Designing a minibinder for a bacterial MPN domain-containing protein

Target, a bacterial MPN domain-containing protein: MDARVGLWYKLLPLFGGGWPVKLVINELDLRKFKRKASRFYPREIYGVLLGKKLKNNTYKIIKIVIPPIREATYDYVIPDYEEIDRIVAQSGLRYIGSIHSHPQAPPTVSSHDYHYWDRDLVVGILSVRKRNVYKVTELKFWRKNACLPIKFKTFRPGEN

Starting binder: MTQREILEVARQFTPDGARGFLRFARRAYEANRREHGGRATPRFRTNYLRVRRALLQALAERAQ

Folding the sequences together gives this model.
């Protein structure tokens, strides 16, 4: 890493900190994704974020769908992108981005993650850490090259 | 940040670093436009132009 990474963080707030992207996420689907991520530990899992755009740059994530996975290890995951396209087309929902897990790693963007930014408005990263007999999770959502995570909250299906 | 402060940061980039950030800033600007019906939000547009001006000035200074 060279000193230029630090310089990016001085200017990024002009593009990220003032860009009002917010998420409201289906709590049930998020819980399912977290359970699956814990079960697949130490392999990464991947989910597709489907929903709709609300006003004020807010996106409602209605469904999190886990597509077929072509390859998964402890530090990357490759989904079946043709199946993702099919899932999106059949859903009647907007493709908003993706979410994947980081076993024993922080919920921050790694060198393996930056290819997601070609397709995804947002990328969710779920850290899964083993603490004795159970696992602890931490979740953050990001936009490309943002220095701060996106603010998000949850909703329960049937509540607006 | 004032324009002077942005320029001070811009001058600390290497030429390749400045060009890399310009590519990022341009992509971010275009994404903002797409999200807002083809026109960037006023604050984002202003910040993009200020950063672009500073990085281009810093690059021009190094070419001399």
């Amino acid at each position: 890493m060279d000193a230029r990474v630090g310089l990016w963080y001085k200017l990024l707030p002009l593009f990220g900190g003032g860009w009002p992207v917010k998420l409201v996420i289906n709590e049930l689907d998020l819980r399912k994704f977290k359970r699956k991520a814990s079960r697949f530990y130490p392999r990464e899992i991947y989910g597709v974020l489907l929903g709709k755009k609300l006003k004020n740059n807010t996106y409602k994530i209605i469904k999190i769908v886990i597509p077929p996975i072509r390859e998964a290890t402890y530090d990357y995951v490759i989904p079946d992108y043709e199946e993702i396209d099919r899932i999106v087309a059949q859903s009647g929902l907007r493709y908003i981005g993706s979410i994947h897990s980081h076993p024993q790693a922080p919920p921050t963007v790694s060198s393996h993650d930056y290819h997601y930014w070609d397709r995804d408005l947002v990328v969710g990263i779920l850290s899964v850490r083993k603490r004795n007999v159970y696992k602890v999770t931490e979740l953050k959502f990001w936009r490309k090259n943002a220095c701060l995570p996106i603010k998000f909250k949850t909703f329960r299906p049937g509540e607006n | 940040m004032t324009q002077r402060e942005i320029l001070e940061v811009a001058r600390q980039f290497t030429p390749d670093g400045a060009r890399g950030f310009l590519r990022f800033a341009r992509r971010a600007y275009e994404a903002n436009r797409r999200e807002h019906g083809g026109r960037a939000t006023p604050r984002f547009r202003t910040n993009y132009l200020r950063v672009r001006r500073a990085l281009l000035q810093a690059l021009a200074e190094r070419a001399q």

All structures and changes in binding described here are computed predictions, with no measurement to confirm them.

Q: The starting binder is the first parent sequence. What does G17S, in its second helix, do?

A: The mutation is computed to be neutral and is not kept. Neither version has a reliable placement on the target, so the added hydroxyl has no identifiable partner.

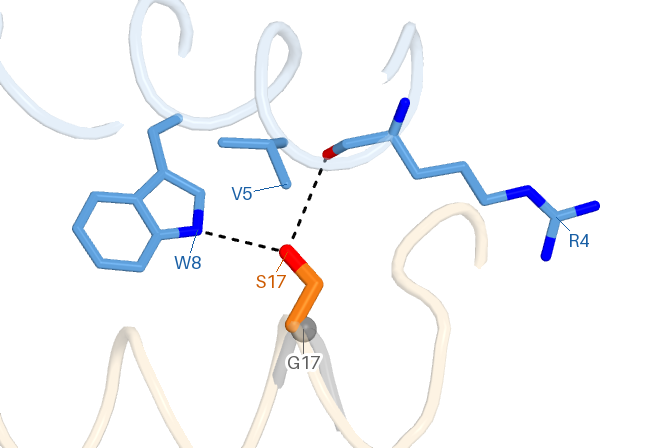
Binder mutation G17S near target R4, V5 and W8, with old side chains gray, new ones orange and target residues blue. Dashes in these pictures mark polar contacts in a single prediction; the description keeps to bonds found in a majority of the models.

Q: How does Q12K+F21R+E35L compare with the parent sequence?

A: It is computed to be unfavorable. The mutations add positive charge to the first two helices and remove a ring and an acid, but without a dependable pose, contacts cannot explain the decline.

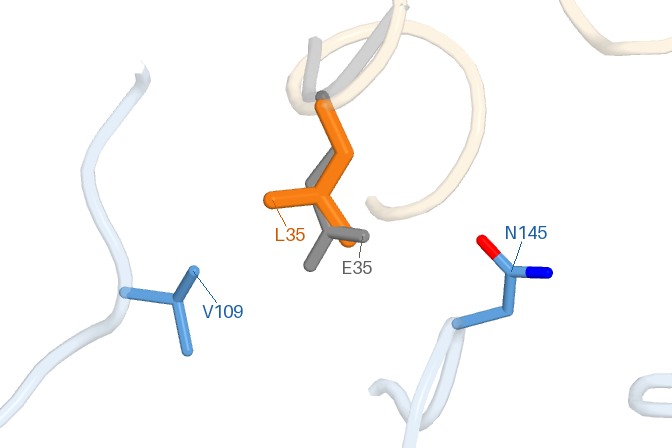
E35L with target V109 and N145.

Q: What about F13M, in the loop after the first helix?

A: No real change is computed. Exchanging a ring for a flexible hydrophobic chain leaves the binder's placement uncertain, and the parent sequence stays.

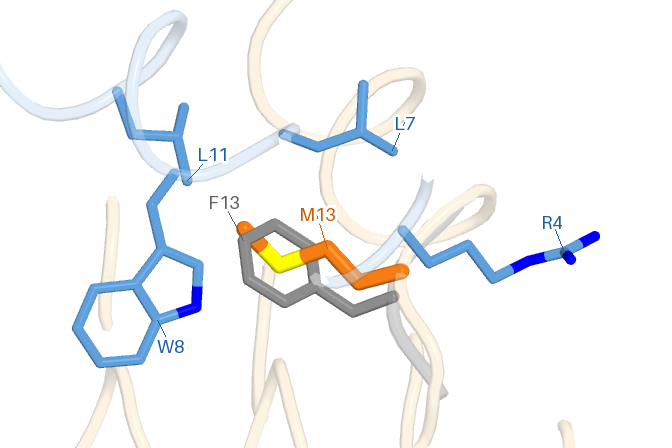
F13M with target R4, L7, W8 and L11.

Q: What follows from A31Y in the second helix?

A: This too is computed to be neutral. The much larger side chain does not establish a reliable pose and is not retained.

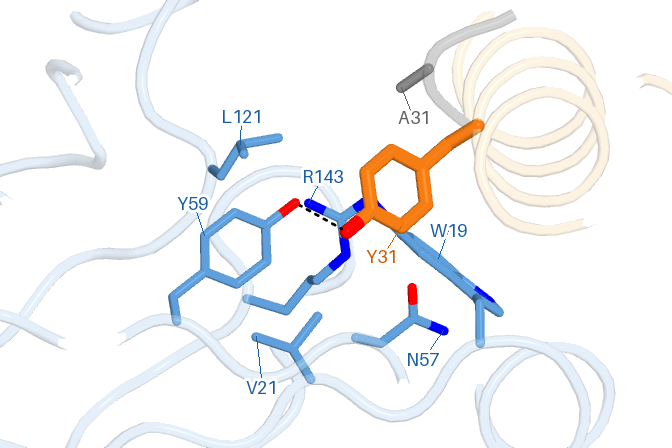
A31Y with target W19, Y59, L121 and R143.

Q: How does V9P+F21M+E35N fare?

A: The candidate is computed to be unfavorable. Proline may disturb the first helix, but with three changes and no trustworthy pose, the cause is unresolved.

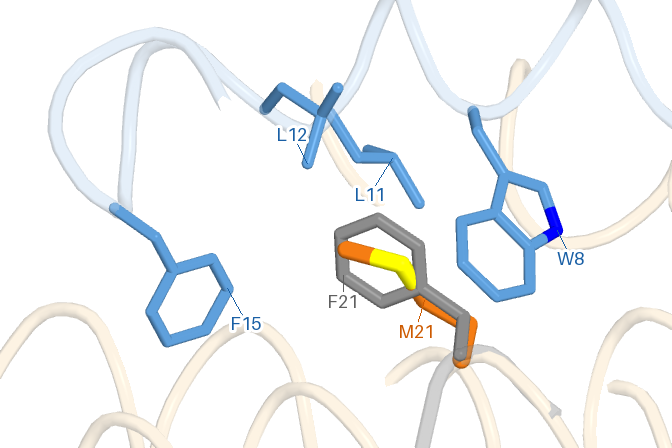
F21M with target W8, L11, L12 and F15.

Q: What is the effect of T14S+F24Y+R27S?

A: It is computed to be strongly favorable and becomes the parent sequence. A defined pose emerges. In the binder's loop, S14 hydrogen-bonds to target D118. On its second helix, Y24 rests against target L12 and L121 and hydrogen-bonds to R94, while S27 lies against target R94 and Y95 and hydrogen-bonds to the Y95 backbone. Small serine may allow a closer approach than arginine did, though this candidate cannot apportion the credit.

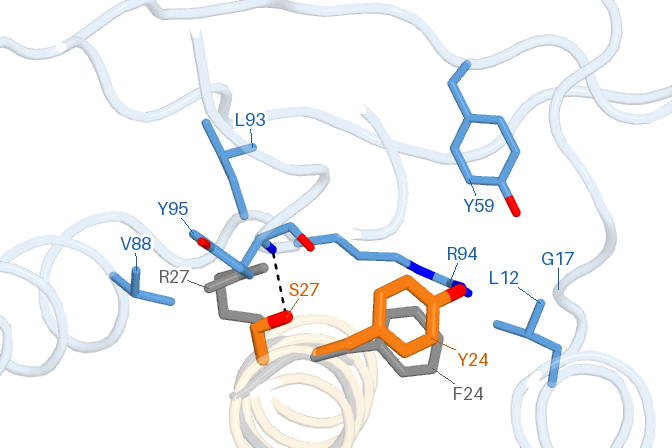
F24Y+R27S with target L12, L93, R94 and Y95.

Q: What happens with Y24D?

A: The mutation is computed to be strongly unfavorable. Aspartate forms a salt bridge with target R94 but gives up the ring's contacts with L12 and L121. The binder shifts toward target W19 and loses its bonds to D118 and R119. Charge pairing apparently cannot replace the ring's hydrophobic fit.

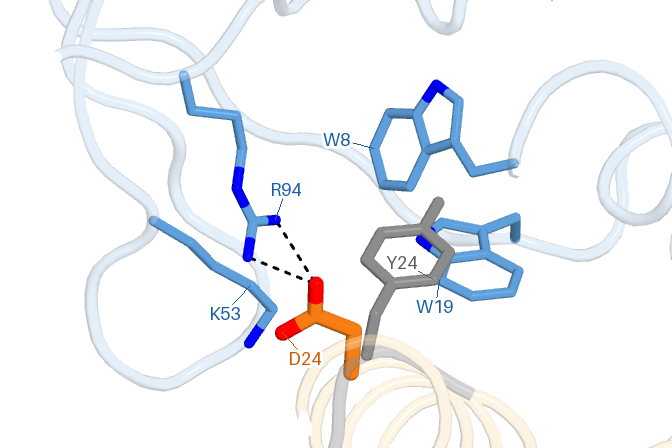
Y24D with target W8, W19, K53 and R94.

Q: And F13V?

A: It is computed to make little difference and is not kept. Phenylalanine touches target L7, W8 and L11, whereas valine reaches only L7, suggesting that this loop position tolerates a smaller hydrophobic residue.

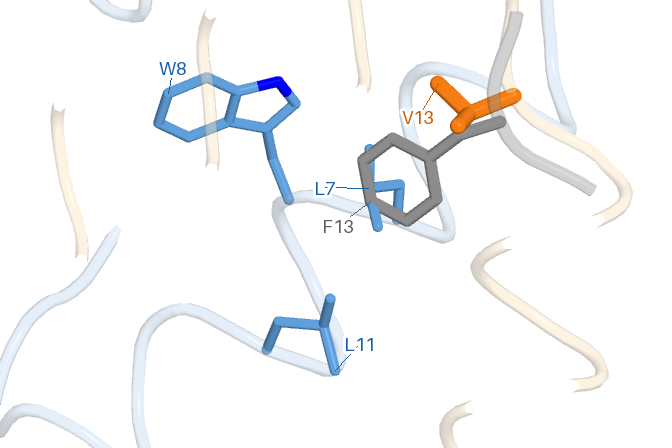
F13V with target L7, W8 and L11.

Q: How does G17V+F21M+A31N compare?

A: A strongly unfavorable change is computed. Binder F21 contacts target W8, L11, L12 and F15, but methionine keeps only the first two. V17 presses on target D118, which loses its hydrogen bond from binder S14. N31 trades contact with target L93 for a bond to the G92 backbone. Poorer packing and crowding could both contribute.

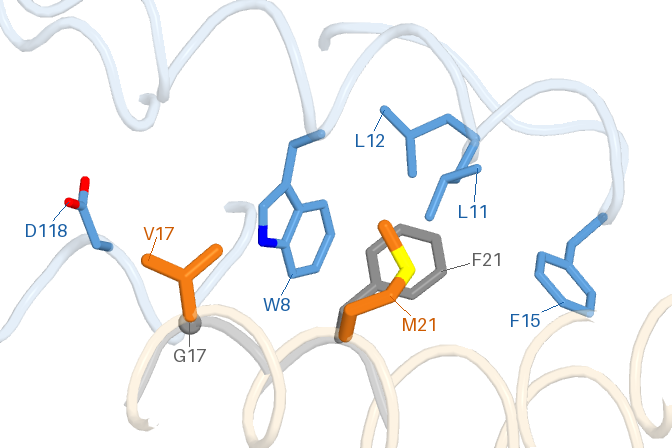
G17V+F21M with target W8, L11, L12, F15 and D118.

Q: What does D16Q+G17W+F44N do?

A: It is computed to be strongly unfavorable. Q16 removes a like-charge encounter with target D118, but also a salt bridge with R119. W17 reaches target R4, W8 and K144 where glycine made only glancing contact. In the third helix, N44 loses phenylalanine's contact with target F15. The added bulk at 17 seemingly cannot offset the losses, and may itself be a burden.

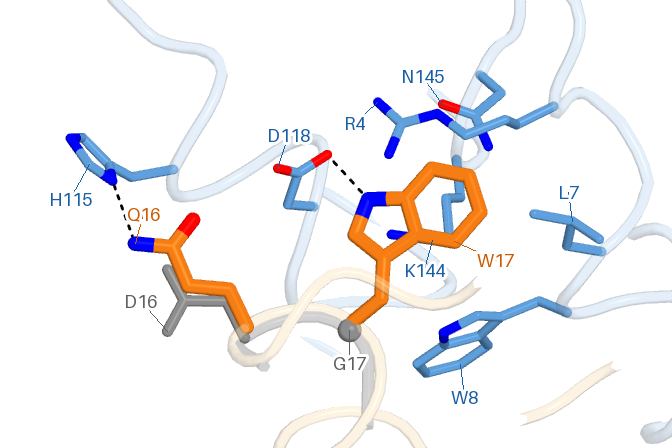
D16Q+G17W with target R4, W8, H115, D118 and K144.

Q: What is the result of V9H+F21V+A25P?

A: This set is computed to be strongly unfavorable. H9 touches target L7 instead of K10 and L11, and V21 only grazes the hydrophobic patch that phenylalanine covered. P25 still meets target F15, but proline lacks the backbone hydrogen-bond donor a helix needs, a plausible further cost.

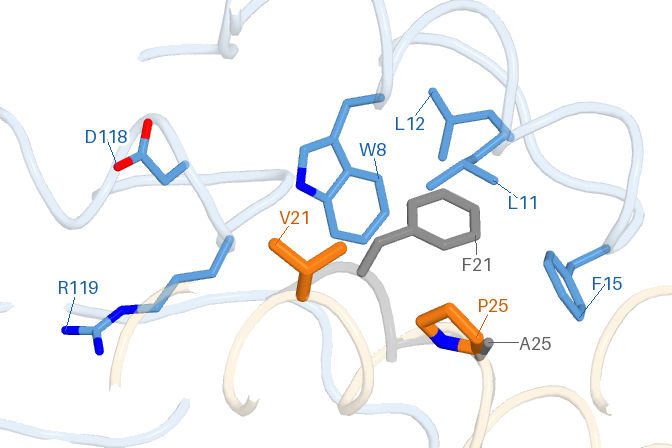
F21V+A25P with target W8, L11, L12 and F15.

Q: How does I6R+A28E+A31T fare?

A: The outcome is computed to be strongly unfavorable. R6, like the isoleucine before it, has little target contact. E28 gains a salt bridge with target R94 but loses alanine's contact with F15, and T31 moves from target L93 to R94. Binder Y24 loses its hydrogen bond to R94, so the new charge pair may displace a more useful interaction.

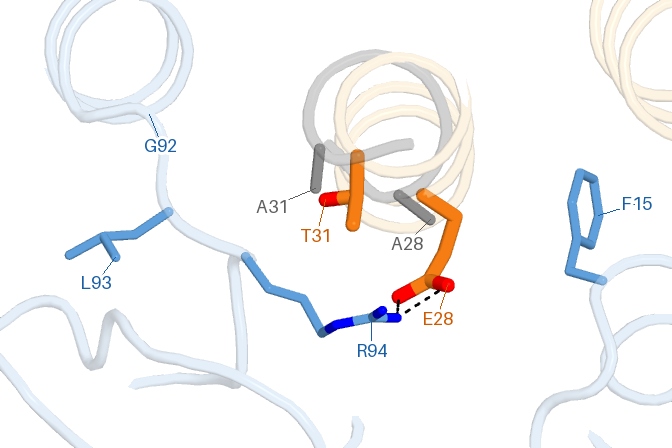
A28E+A31T with target F15, G92, L93 and R94.

Q: What about F21K+A25N+R34M?

A: It is computed to be strongly unfavorable, and the pose becomes unreliable. In the parent sequence, binder F21 and A25 both meet target F15, and R34 touches target G92. Putting charged and polar groups against the hydrophobic patch is a likely cause, though no mutation is isolated.

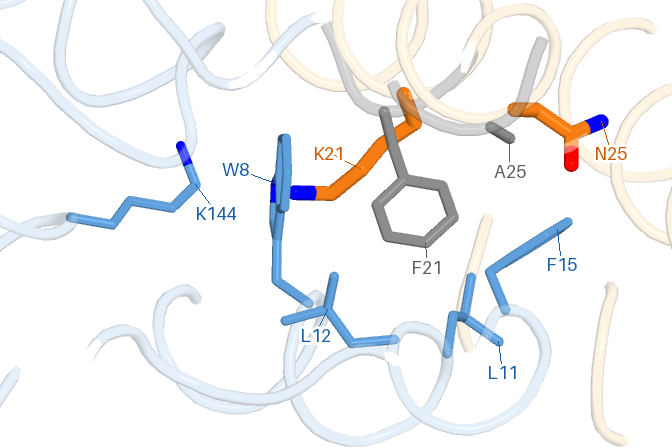
F21K+A25N with target W8, L11, L12 and F15.

Q: What does G17S do in the current parent sequence?

A: Here it is computed to be favorable, and it is carried forward. Glycine only brushed target W8 and D118, while serine hydrogen-bonds to W8 and K144 with little added bulk. The same mutation was neutral in the starting binder, presumably because its hydroxyl helps only once a pose holds it near partners.

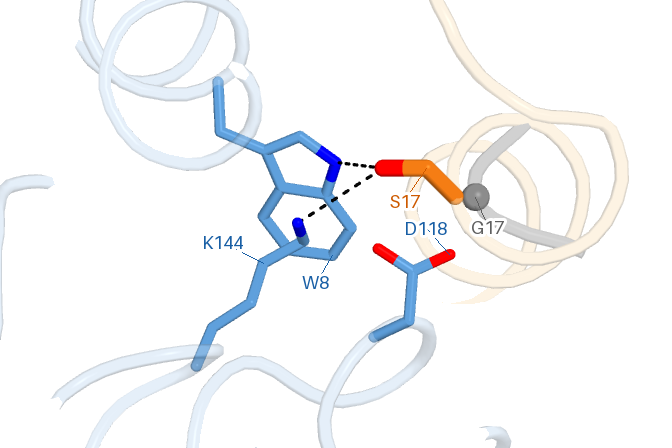
G17S with target W8, D118 and K144.

Q: How does F21I+R43G+N47K compare?

A: The combination is computed to be strongly unfavorable. I21 keeps target W8 and L11 but loses L12 and F15. K47 still touches target L14, yet lacks asparagine's hydrogen bond to that backbone and its contact with F15. Position 43 has no steady contact either way, although glycine could loosen the third helix.

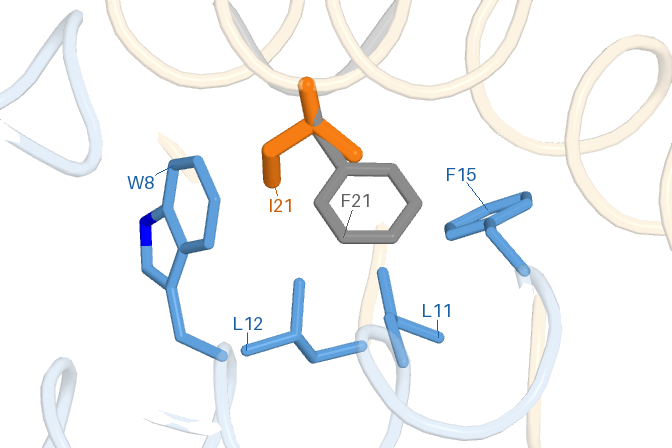
F21I with target W8, L11, L12 and F15.

Q: What is the effect of A28L?

A: A strongly unfavorable effect is computed for this single mutation. Alanine fits against target F15 and R94, and with leucine no dependable pose remains. The space probably suits only a small side chain, which also fits the result with glutamate.

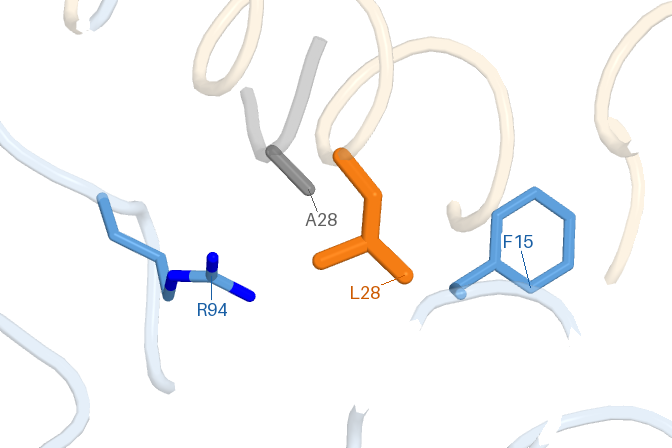
A28L with target F15 and R94.

Q: What happens with F13M+P15A+R50M?

A: The candidate is computed to be favorable and becomes the parent sequence. M13 keeps phenylalanine's contacts with target L7, W8 and L11, while positions 15 and 50 have no steady target contact before or after. Binder M1 and I6 settle against target L14, and I6 also against L11, though binder D16 loses its salt bridge with R119. A subtle repositioning may help, but the contacts do not identify the responsible mutation.

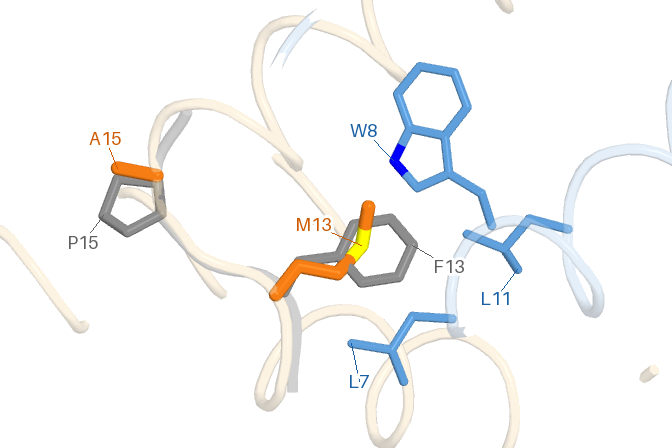
F13M+P15A with target L7, W8 and L11.

Q: How does F21L fare?

A: It is computed to be unfavorable. Leucine retains target W8 and L11 but misses L12 and F15, as methionine and isoleucine did. Because this mutation comes alone, it suggests that the ring's breadth matters beyond simple hydrophobicity.

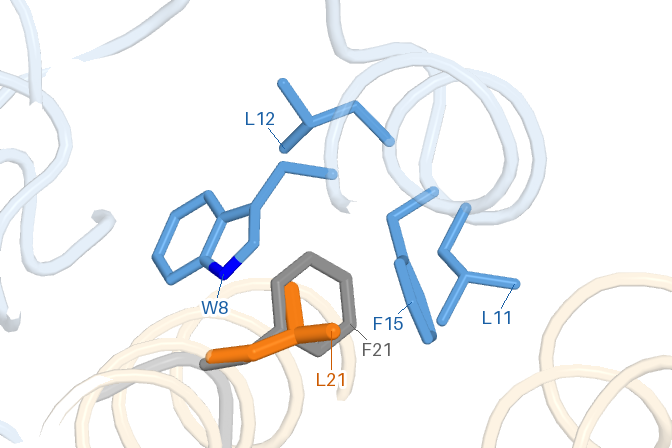
F21L with target W8, L11, L12 and F15.

Q: What does Y24F do?

A: Removing the hydroxyl is computed to be strongly unfavorable. The hydrogen bond to target R94 disappears, and the ring keeps L12 but exchanges R94 and L121 for W8 and F15. Binder S17 also loses its bond to target K144. Together with Y24D, this suggests the position needs both a ring and a polar anchor.

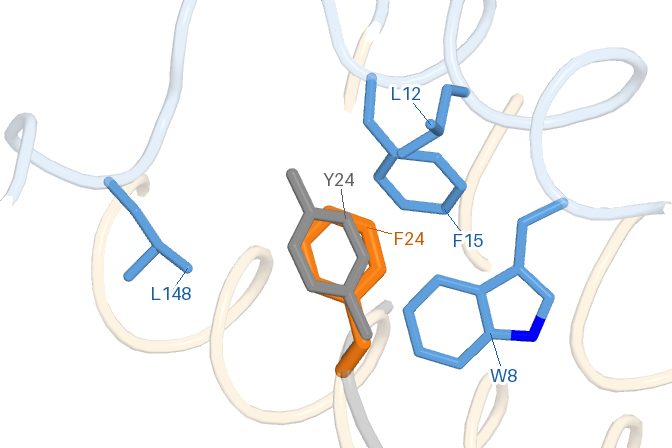
Y24F with target W8, L12, F15 and L148.

The best design carries F13M+T14S+P15A+G17S+F24Y+R27S+R50M. It is computed to be strongly favorable relative to the start, with a confidently modelled interface.

Its sequence: MTQREILEVARQMSADSARGFLRYARSAYEANRREHGGRATPRFRTNYLMVRRALLQALAERAQ

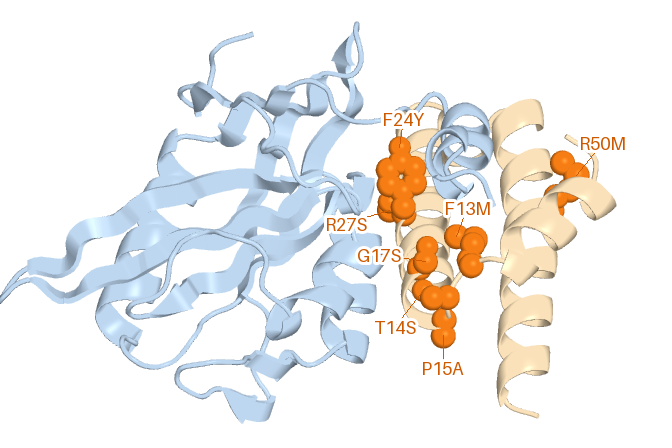
The whole final complex, with the target pale blue, the binder pale orange and side chains that differ from the start as orange spheres.

The predictions favor a binder that covers the target's hydrophobic patch of W8, L11, L12 and F15 with phenylalanine at position 21, and links target L12, L121 and R94 with tyrosine at 24. Alanine at binder position 28 fits the space by target F15 and R94. Serine at 17 supplies hydrogen bonds to target W8 and K144, and serines at 14 and 27 bond to D118 and the Y95 backbone, though those two were never tested alone. Binder F44 and N47 help enclose target F15, while position 13 accepts several hydrophobic side chains.

The predictions argue against smaller or charged residues at 21, losing the ring or hydroxyl at 24, and added bulk at 28. Candidates with large hydrophobic residues at 17 or new prolines in the helices also fare poorly, though always alongside other mutations. A salt bridge to target R94 is not expected to compensate for disturbing the packing around it.